Edits to a minibinder against ethanolamine-phosphate cytidylyltransferase

The target is ethanolamine-phosphate cytidylyltransferase from the Burkholderia cepacia complex.

Target sequence: MRLVGYLSDTFDLFHVGHLNILRYAKEHCDYLVVGVATDELIHKTSGMHPVIPFNERLEIVRSVRSVDSAIADATGDWIDAWGVLQFDCLFDRAANVVSSAEKLGAGIAIPDVEVVHLKPLPTTSSASLRDTLESINRLARDVCFDVDPASLAIRRALQ

Starting binder: GLSPSEKALEQLADSLLKAAKEAKEKGLSDEETKEAFRKIFKEYAIKIIIEMPDEDAQEKYTKLALKFFRGELDPDEKSLRKYIDEEFGLRR

Backbone model:
């Protein structure tokens, strides 16, 4: 491997916007490592539960042609990820790099990493899909029938 | 025998110790020595963190790498050997 890139996201409700980000990242590195946020990290940072459990999100991301490796992201901190992985490129979704640098404070050297800022994707979003799933879940609660395991997973994720 | 992940940790340790010894012999600056270590860690990050499903090895690697890059472990042979002996449980 000559040039290792790193990108981390929740990848909840995986859609073409996620795919386009991964394809773009792979065009700018030789080996793309992708972090997938754990359920615990998502809950800690957002107060929400993901619709799709971590193991399934990880498996989906690992199956994408552009992704050379996918690993758990339990911290959400690219500085710690860099200390472990020593990647050359960070593919940043809006302001994550600035946030981490501010946490490190003055006097701490920024790792020697090329930062590539990703453009917003105007297509399908996880937020829009989550709103749709919440509407479906409300309708399911109002109908008298048994709830299967998949429906229970969706309901858990919306609470 | 050592497991594949224990072998990878041993190879990492040997590579870092060799690099520390060579850096001293060549009179490399502190920054040049740190860069040599970064290249070694980069190689082993893929092997240990990504390719090996061994939580114990991954934890040992992670603690070492973070201590080094946070400046909490000096890149000299004595400091490295002490850390490795104490934390890896490998014979040197």
């Amino acid at each position: 491997m000559r040039l290792v890139g790193y990108l981390s996201d929740t990848f909840d409700l995986f859609h073409v916007g996620h795919l386009n980000i991964l394809r773009y990242a792979k065009e700018h590195c030789d080996y793309l490592v992708v972090g997938v946020a754990t359920d615990e990290l998502i809950h800690k940072t957002s107060g929400m539960h993901p619709v799709i459990p971590f193991n399934e999100r990880l498996e989906i991301v690992r199956s994408v042609r552009s992704v050379d490796s996918a690993i758990a992201d339990a911290t959400g901190d690219w500085i710690d990820a860099w200390g472990v992985l020593q990647f050359d490129c960070l593919f940043d979704r809006a302001a994550n790099v600035v946030s981490s640098a501010e946490k490190l404070g003055a006097g701490i050297a920024i790792p020697d990493v090329e930062v590539v800022h990703l453009k917003p994707l105007p297509t399908t979003s996880s937020a829009s899909l989550r709103d749709t799933l919440e509407s479906i879940n409300r309708l399911a609660r109002d109908v008298c029938f048994d709830v299967d395991p998949a429906s229970l997973a969706i309901r858990r994720a919306l609470q | 025998g050592l497991s594949p992940s224990e072998k990878a940790l041993e190879q990492l340790a040997d590579s870092l110790l060799k690099a520390a010894k060579e850096a001293k012999e060549k009179g490399l600056s502190d920054e040049e020595t740190k860069e040599a270590f970064r290249k070694i860690f980069k190689e082993y990050a893929i092997k240990i963190i990504i390719e090996m499903p061994d939580e114990d090895a991954q934890e040992k690697y992670t603690k070492l790498a973070l201590k080094f890059f946070r400046g909490e472990l000096d890149p000299d042979e004595k400091s490295l050997r002490k850390y490795i002996d104490e934390e890896f449980g490998l014979r040197r």

All structures and binding effects here were predicted from computer models, not measured.

The first trial combined Lys42Asn and Ile49Gln in the binder's second helix. Lys42 had touched the target's Gln86 and formed a salt bridge with Asp88, while Ile49 lay against Val84 and Leu85. Together, the edits shifted predicted binding unfavorably. The model could not place the variant reliably. Losing either the charge pair or the hydrophobic contact could explain that, and the starting design remained the current lead.

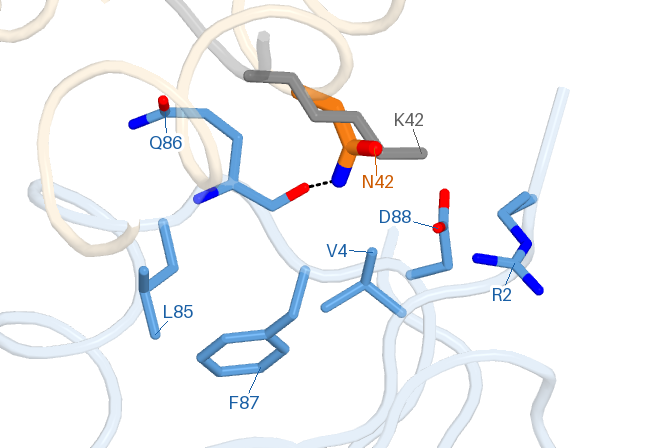
Lys42Asn near the target's Gln86 and Asp88, with the old side chain gray, the new one orange and target residues blue. These views use one predicted model apiece and draw its polar contacts as dashes; the text goes by what most predictions agree on, which may be fewer bonds.

Trial 2 was Ala45Ser, also in the second helix, where the alanine rested against the target's Leu85. The predicted binding call was essentially no change. Serine kept the contact and added a hydrogen bond to the Leu85 backbone, which perhaps only repaid the cost of taking a hydroxyl out of water. The edit was not kept.

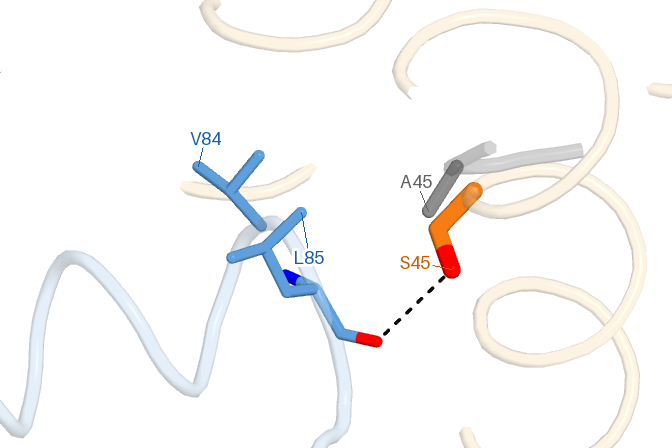
Ala45Ser beside the target's Val84 and Leu85.

Trial 3 was Ile50Phe, at the end of that helix, where isoleucine touched the target's Val33 and Leu85. The predicted outcome for target engagement was a large improvement. Phenylalanine kept those partners and reached Ser69 and Ile71, probably covering this mostly hydrophobic strand surface more fully. The binder's Ile46 also gained the target's Tyr31, though Ile49 lost its hold on Leu85 and Thr62 on Val84. This became the current lead.

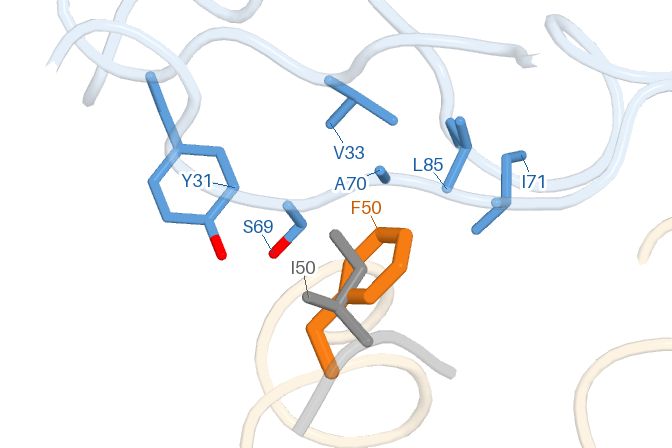
Ile50Phe among the target's Val33, Ser69, Ile71 and Leu85.

Trial 4 paired Phe50Tyr with Phe68Tyr. Phe50 occupied the patch just described, and Phe68, in the third helix, had no lasting target contact. Introduced into this binder, the pair was a predicted setback. Tyr50 touched the target's Val4, Tyr31 and Val33 and hydrogen-bonded to the Leu85 backbone, but left Ser69 and Ile71. The hydroxyl may have drawn the ring from a better seat, although Tyr68, still without a steady contact, could have contributed indirectly. Neither edit was kept.

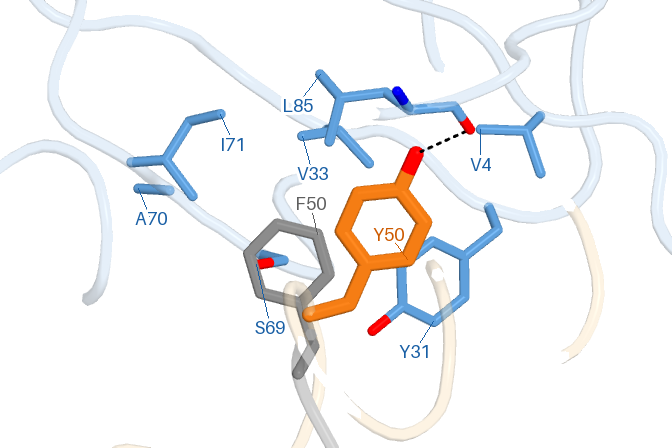
Phe50Tyr with the target's Val4, Tyr31, Val33, Ile71 and Leu85.

Trial 5 combined Arg38Asn in the second helix with Phe69Asn in the third. Both old residues touched the target's Trp82, and Phe69 also met Gly83, Gln86 and Ile108. Placed in the current lead, the edits shifted predicted binding strongly for the better. Asn38 stayed against Trp82 and hydrogen-bonded to Gln86, while Asn69 touched Gly83 and bonded to the Ile79 backbone. The binder's Phe41 gained contact with Gln86, Lys42 bonded to that residue's backbone, and Thr62 regained Val84. Smaller polar side chains may have let the helices settle closer. Both edits were carried forward, with the credit undivided.

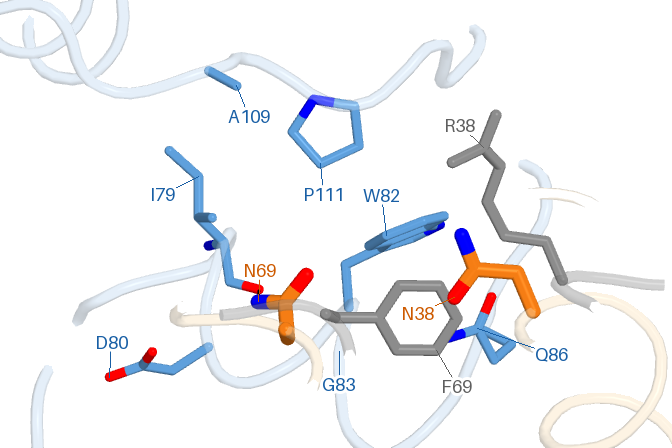
Arg38Asn and Phe69Asn around the target's Ile79, Trp82, Gly83 and Gln86.

Trial 6 made Leu66Phe and Arg70Lys in the third helix. Leu66 lay against the target's Asp80 and Val84, and Arg70 formed a salt bridge with Asp80. The binding call was a large predicted loss. The new residues kept those same contacts, but the binder's Phe41 and Ala45 lost theirs, and Lys42 lost its backbone bond to Gln86. A bulkier ring or a shorter basic side chain may have tilted the binder. The current lead stood.

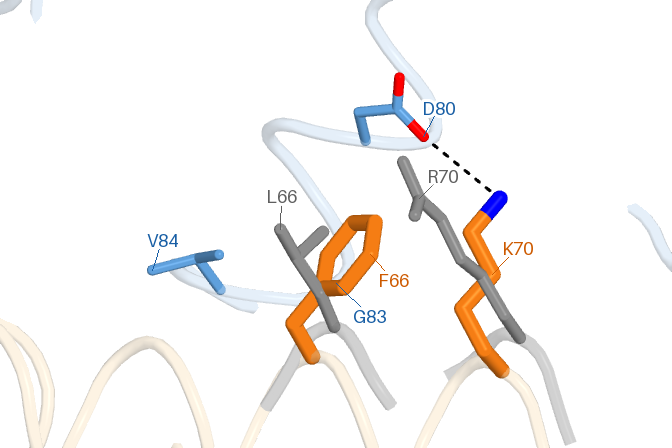
Leu66Phe and Arg70Lys next to the target's Asp80, Gly83 and Val84.

Trial 7 paired Lys42Leu with Glu51Lys. Lys42 engaged the target's Gln86 and Asp88, whereas Glu51 only grazed Arg2. The predicted outcome for engagement was a heavy loss, and both edits were dropped. No dependable bound arrangement emerged. Leucine cannot form a salt bridge, and Lys51 would put a positive charge near Arg2, so either could be responsible.

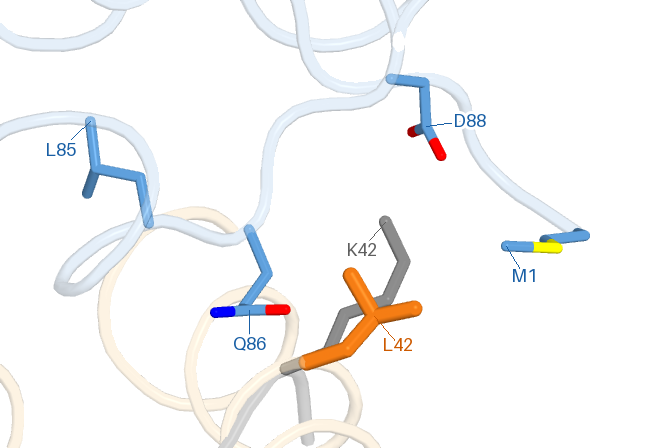
Lys42Leu near the target's Gln86 and Asp88.

Trial 8 combined Phe41Ala and Arg70Leu. Phe41 had leaned on the target's Gln86, and Arg70 paired with Asp80. In this binder, the combination was a major setback for predicted binding and was discarded. The variant's position on the target was uncertain, plausibly because the edits removed support from both contacting helices at once.

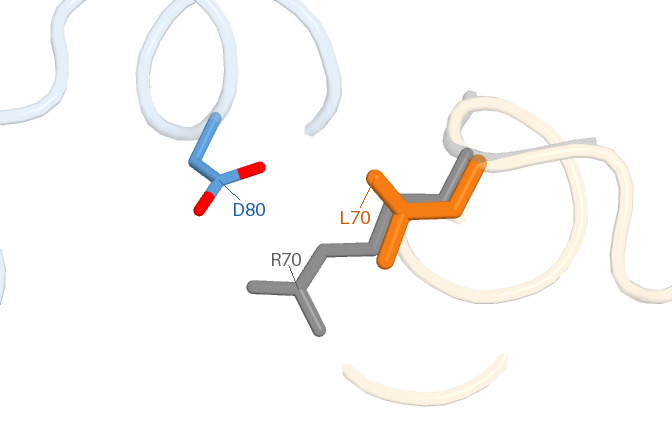
Arg70Leu by the target's Asp80, with the variant laid onto the earlier design's pose.

Trial 9 made Ile49Met and Tyr61Thr. Ile49 by now only brushed the target's Ile71, Val84 and Leu85, while Tyr61, in the third helix, lay against Val84 and hydrogen-bonded to its backbone. The edits moved predicted binding sharply in the unfavorable direction and were not kept. The model gave no trustworthy placement. Threonine is probably too short to do tyrosine's job, though methionine's share is unknown.

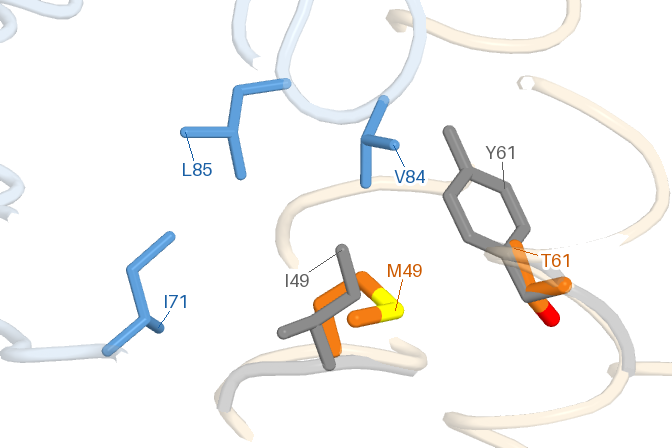
Ile49Met and Tyr61Thr near the target's Ile71, Val84 and Leu85.

Trial 10 paired Lys42Arg with Leu66Gln. Lys42 held the target's Gln86 and Asp88, and Leu66 covered Asp80 and Val84. The predicted call was a large loss, leaving the current lead in place. Again the complex could not be modelled with confidence. Arginine preserves the charge, so its different shape or the polar glutamine beside Val84 may have been the problem.

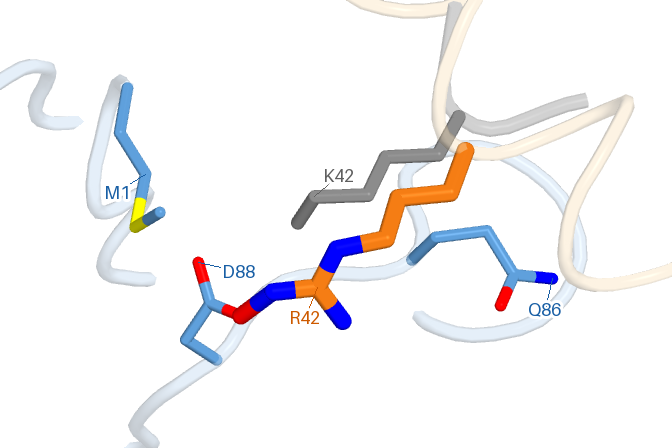
Lys42Arg with the target's Met1, Gln86 and Asp88.

Trial 11 was Tyr61Ile alone, replacing the ring and hydroxyl that engaged the target's Val84. The outcome for modelled engagement was a large loss, and the edit was dropped. Isoleucine made no steady target contact, the binder's Ala45 lost Leu85, and Lys42 lost its backbone bond to Gln86. Hydrophobicity alone apparently could not replace tyrosine's reach and hydrogen bond, which also fits the threonine variant.

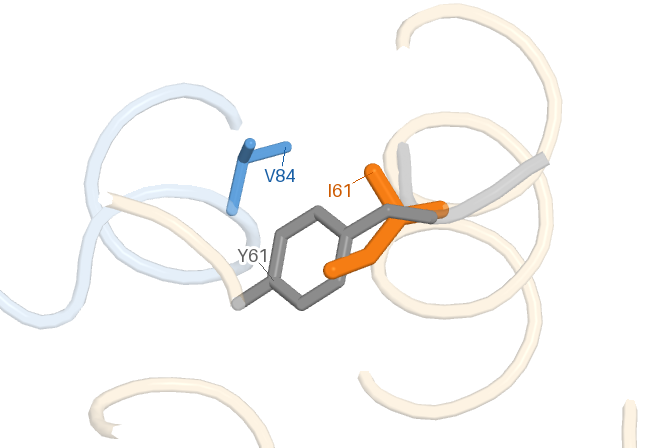
Tyr61Ile beside the target's Val84.

Trial 12 combined Glu35Lys and Phe50Pro. Glu35, in the second helix, had no regular target partner, while Phe50 spanned the target's Val33, Ser69, Ile71 and Leu85. Once introduced, the pair was a severe predicted setback and was not retained. Lys35 found no partner either, and Pro50 merely grazed Tyr31. Vacating the hydrophobic patch is the likeliest cause, and proline may also have distorted the helix.

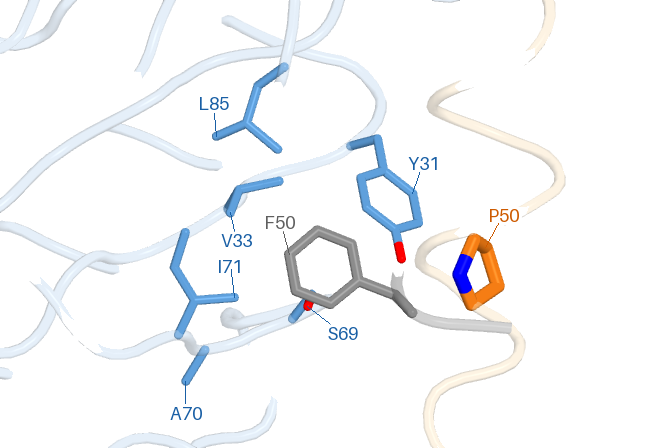
Phe50Pro with the target's Tyr31, Val33, Ser69, Ile71 and Leu85.

Trial 13 made Lys34Arg and Phe37Ile, early in the second helix. Neither old residue touched the target consistently. Placed in the current lead, the edits shifted predicted binding favorably. Arg34 hydrogen-bonded to the backbone of the target's Gly107 and lay against Ile108, and the binder's Asn69 switched its backbone bond from Ile79 to Gly83. Arginine's longer reach to that loop is a plausible reason, although Ile37, still off the interface, may have altered the binder's own packing. Both edits were carried forward.

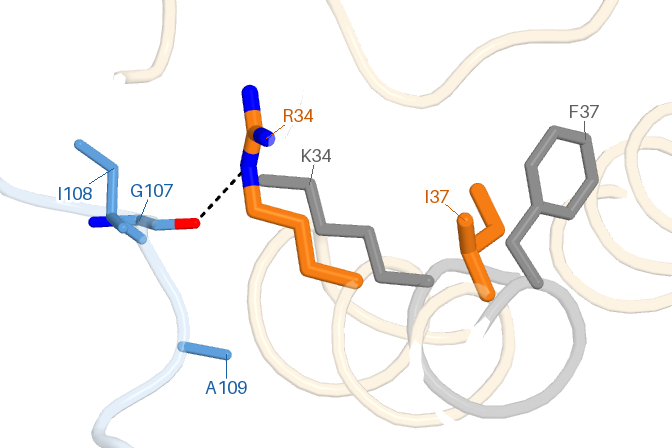
Lys34Arg and Phe37Ile with the target's Gly107, Ile108 and Ala109.

Trial 14 was Arg70Ala alone, at the residue that formed the salt bridge with the target's Asp80. The binding call was a large predicted loss, so arginine stayed. The model no longer settled on a reliable complex, suggesting that Arg70 anchors the third helix. The earlier leucine and lysine variants fit that reading, though each carried another edit and lysine had kept the bridge.

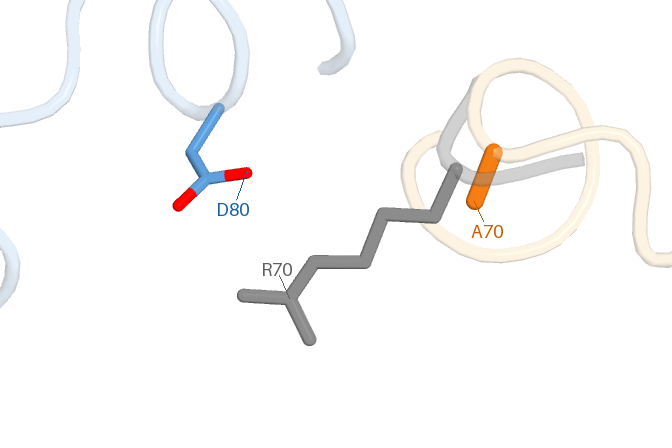
Arg70Ala next to the target's Asp80.

Trial 15 paired Lys42Glu with Ala65Leu. Lys42 touched the target's Gln86 and paired with Asp88, while Ala65, in the third helix, lightly met Gly83 and Val84. The predicted outcome for engagement was a steep loss, and neither edit was kept. No convincing placement was found. Glutamate would be expected to repel Asp88, and leucine may have crowded the target's helix.

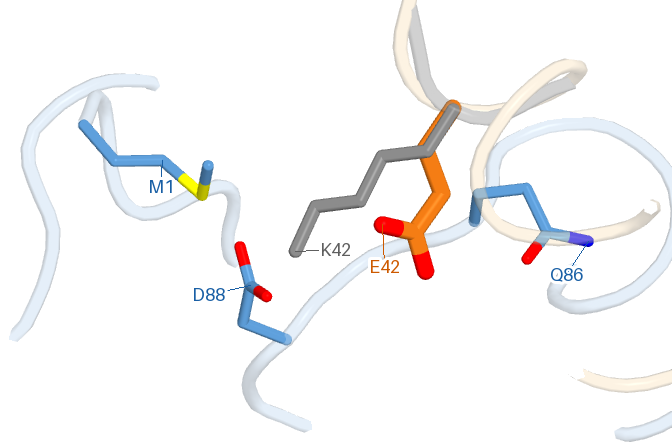
Lys42Glu near the target's Gln86 and Asp88, with the variant laid onto the earlier design's pose.

The best design overall came from trial 13 and carried Lys34Arg, Phe37Ile, Arg38Asn, Ile50Phe and Phe69Asn. Its interface was modelled with confidence, and its predicted binding was far better than the starting design's.

Final binder: GLSPSEKALEQLADSLLKAAKEAKEKGLSDEETREAINKIFKEYAIKIIFEMPDEDAQEKYTKLALKFNRGELDPDEKSLRKYIDEEFGLRR

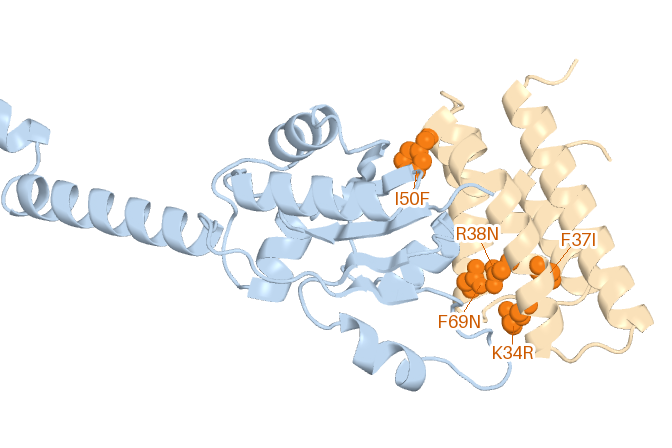
The final complex, with the target pale blue, the binder pale orange and side chains that differ from the start as orange spheres.

For this target, the predictions favor a binder that grips the stretch from Asp80 to Asp88 and covers the neighboring strands. The clearest preferences, each supported by a lone edit, are phenylalanine at binder position 50 for the patch around Val33 and Ile71, tyrosine at 61 for Val84 and its backbone, and arginine at 70 for Asp80. Evidence from paired edits also favors lysine at 42 facing Asp88, leucine at 66 against Val84, asparagines at 38 and 69 for hydrogen bonds to Gln86 and Gly83, and arginine at 34 reaching Gly107.

The predictions argue against removing the positive charges opposite the aspartates or shortening the aromatic side chains at 50 and 61. Even conservative swaps at 42, 50 and 70 appeared only in variants that fared worse, and new hydrogen bonds to the target's Leu85 backbone came with no predicted gain.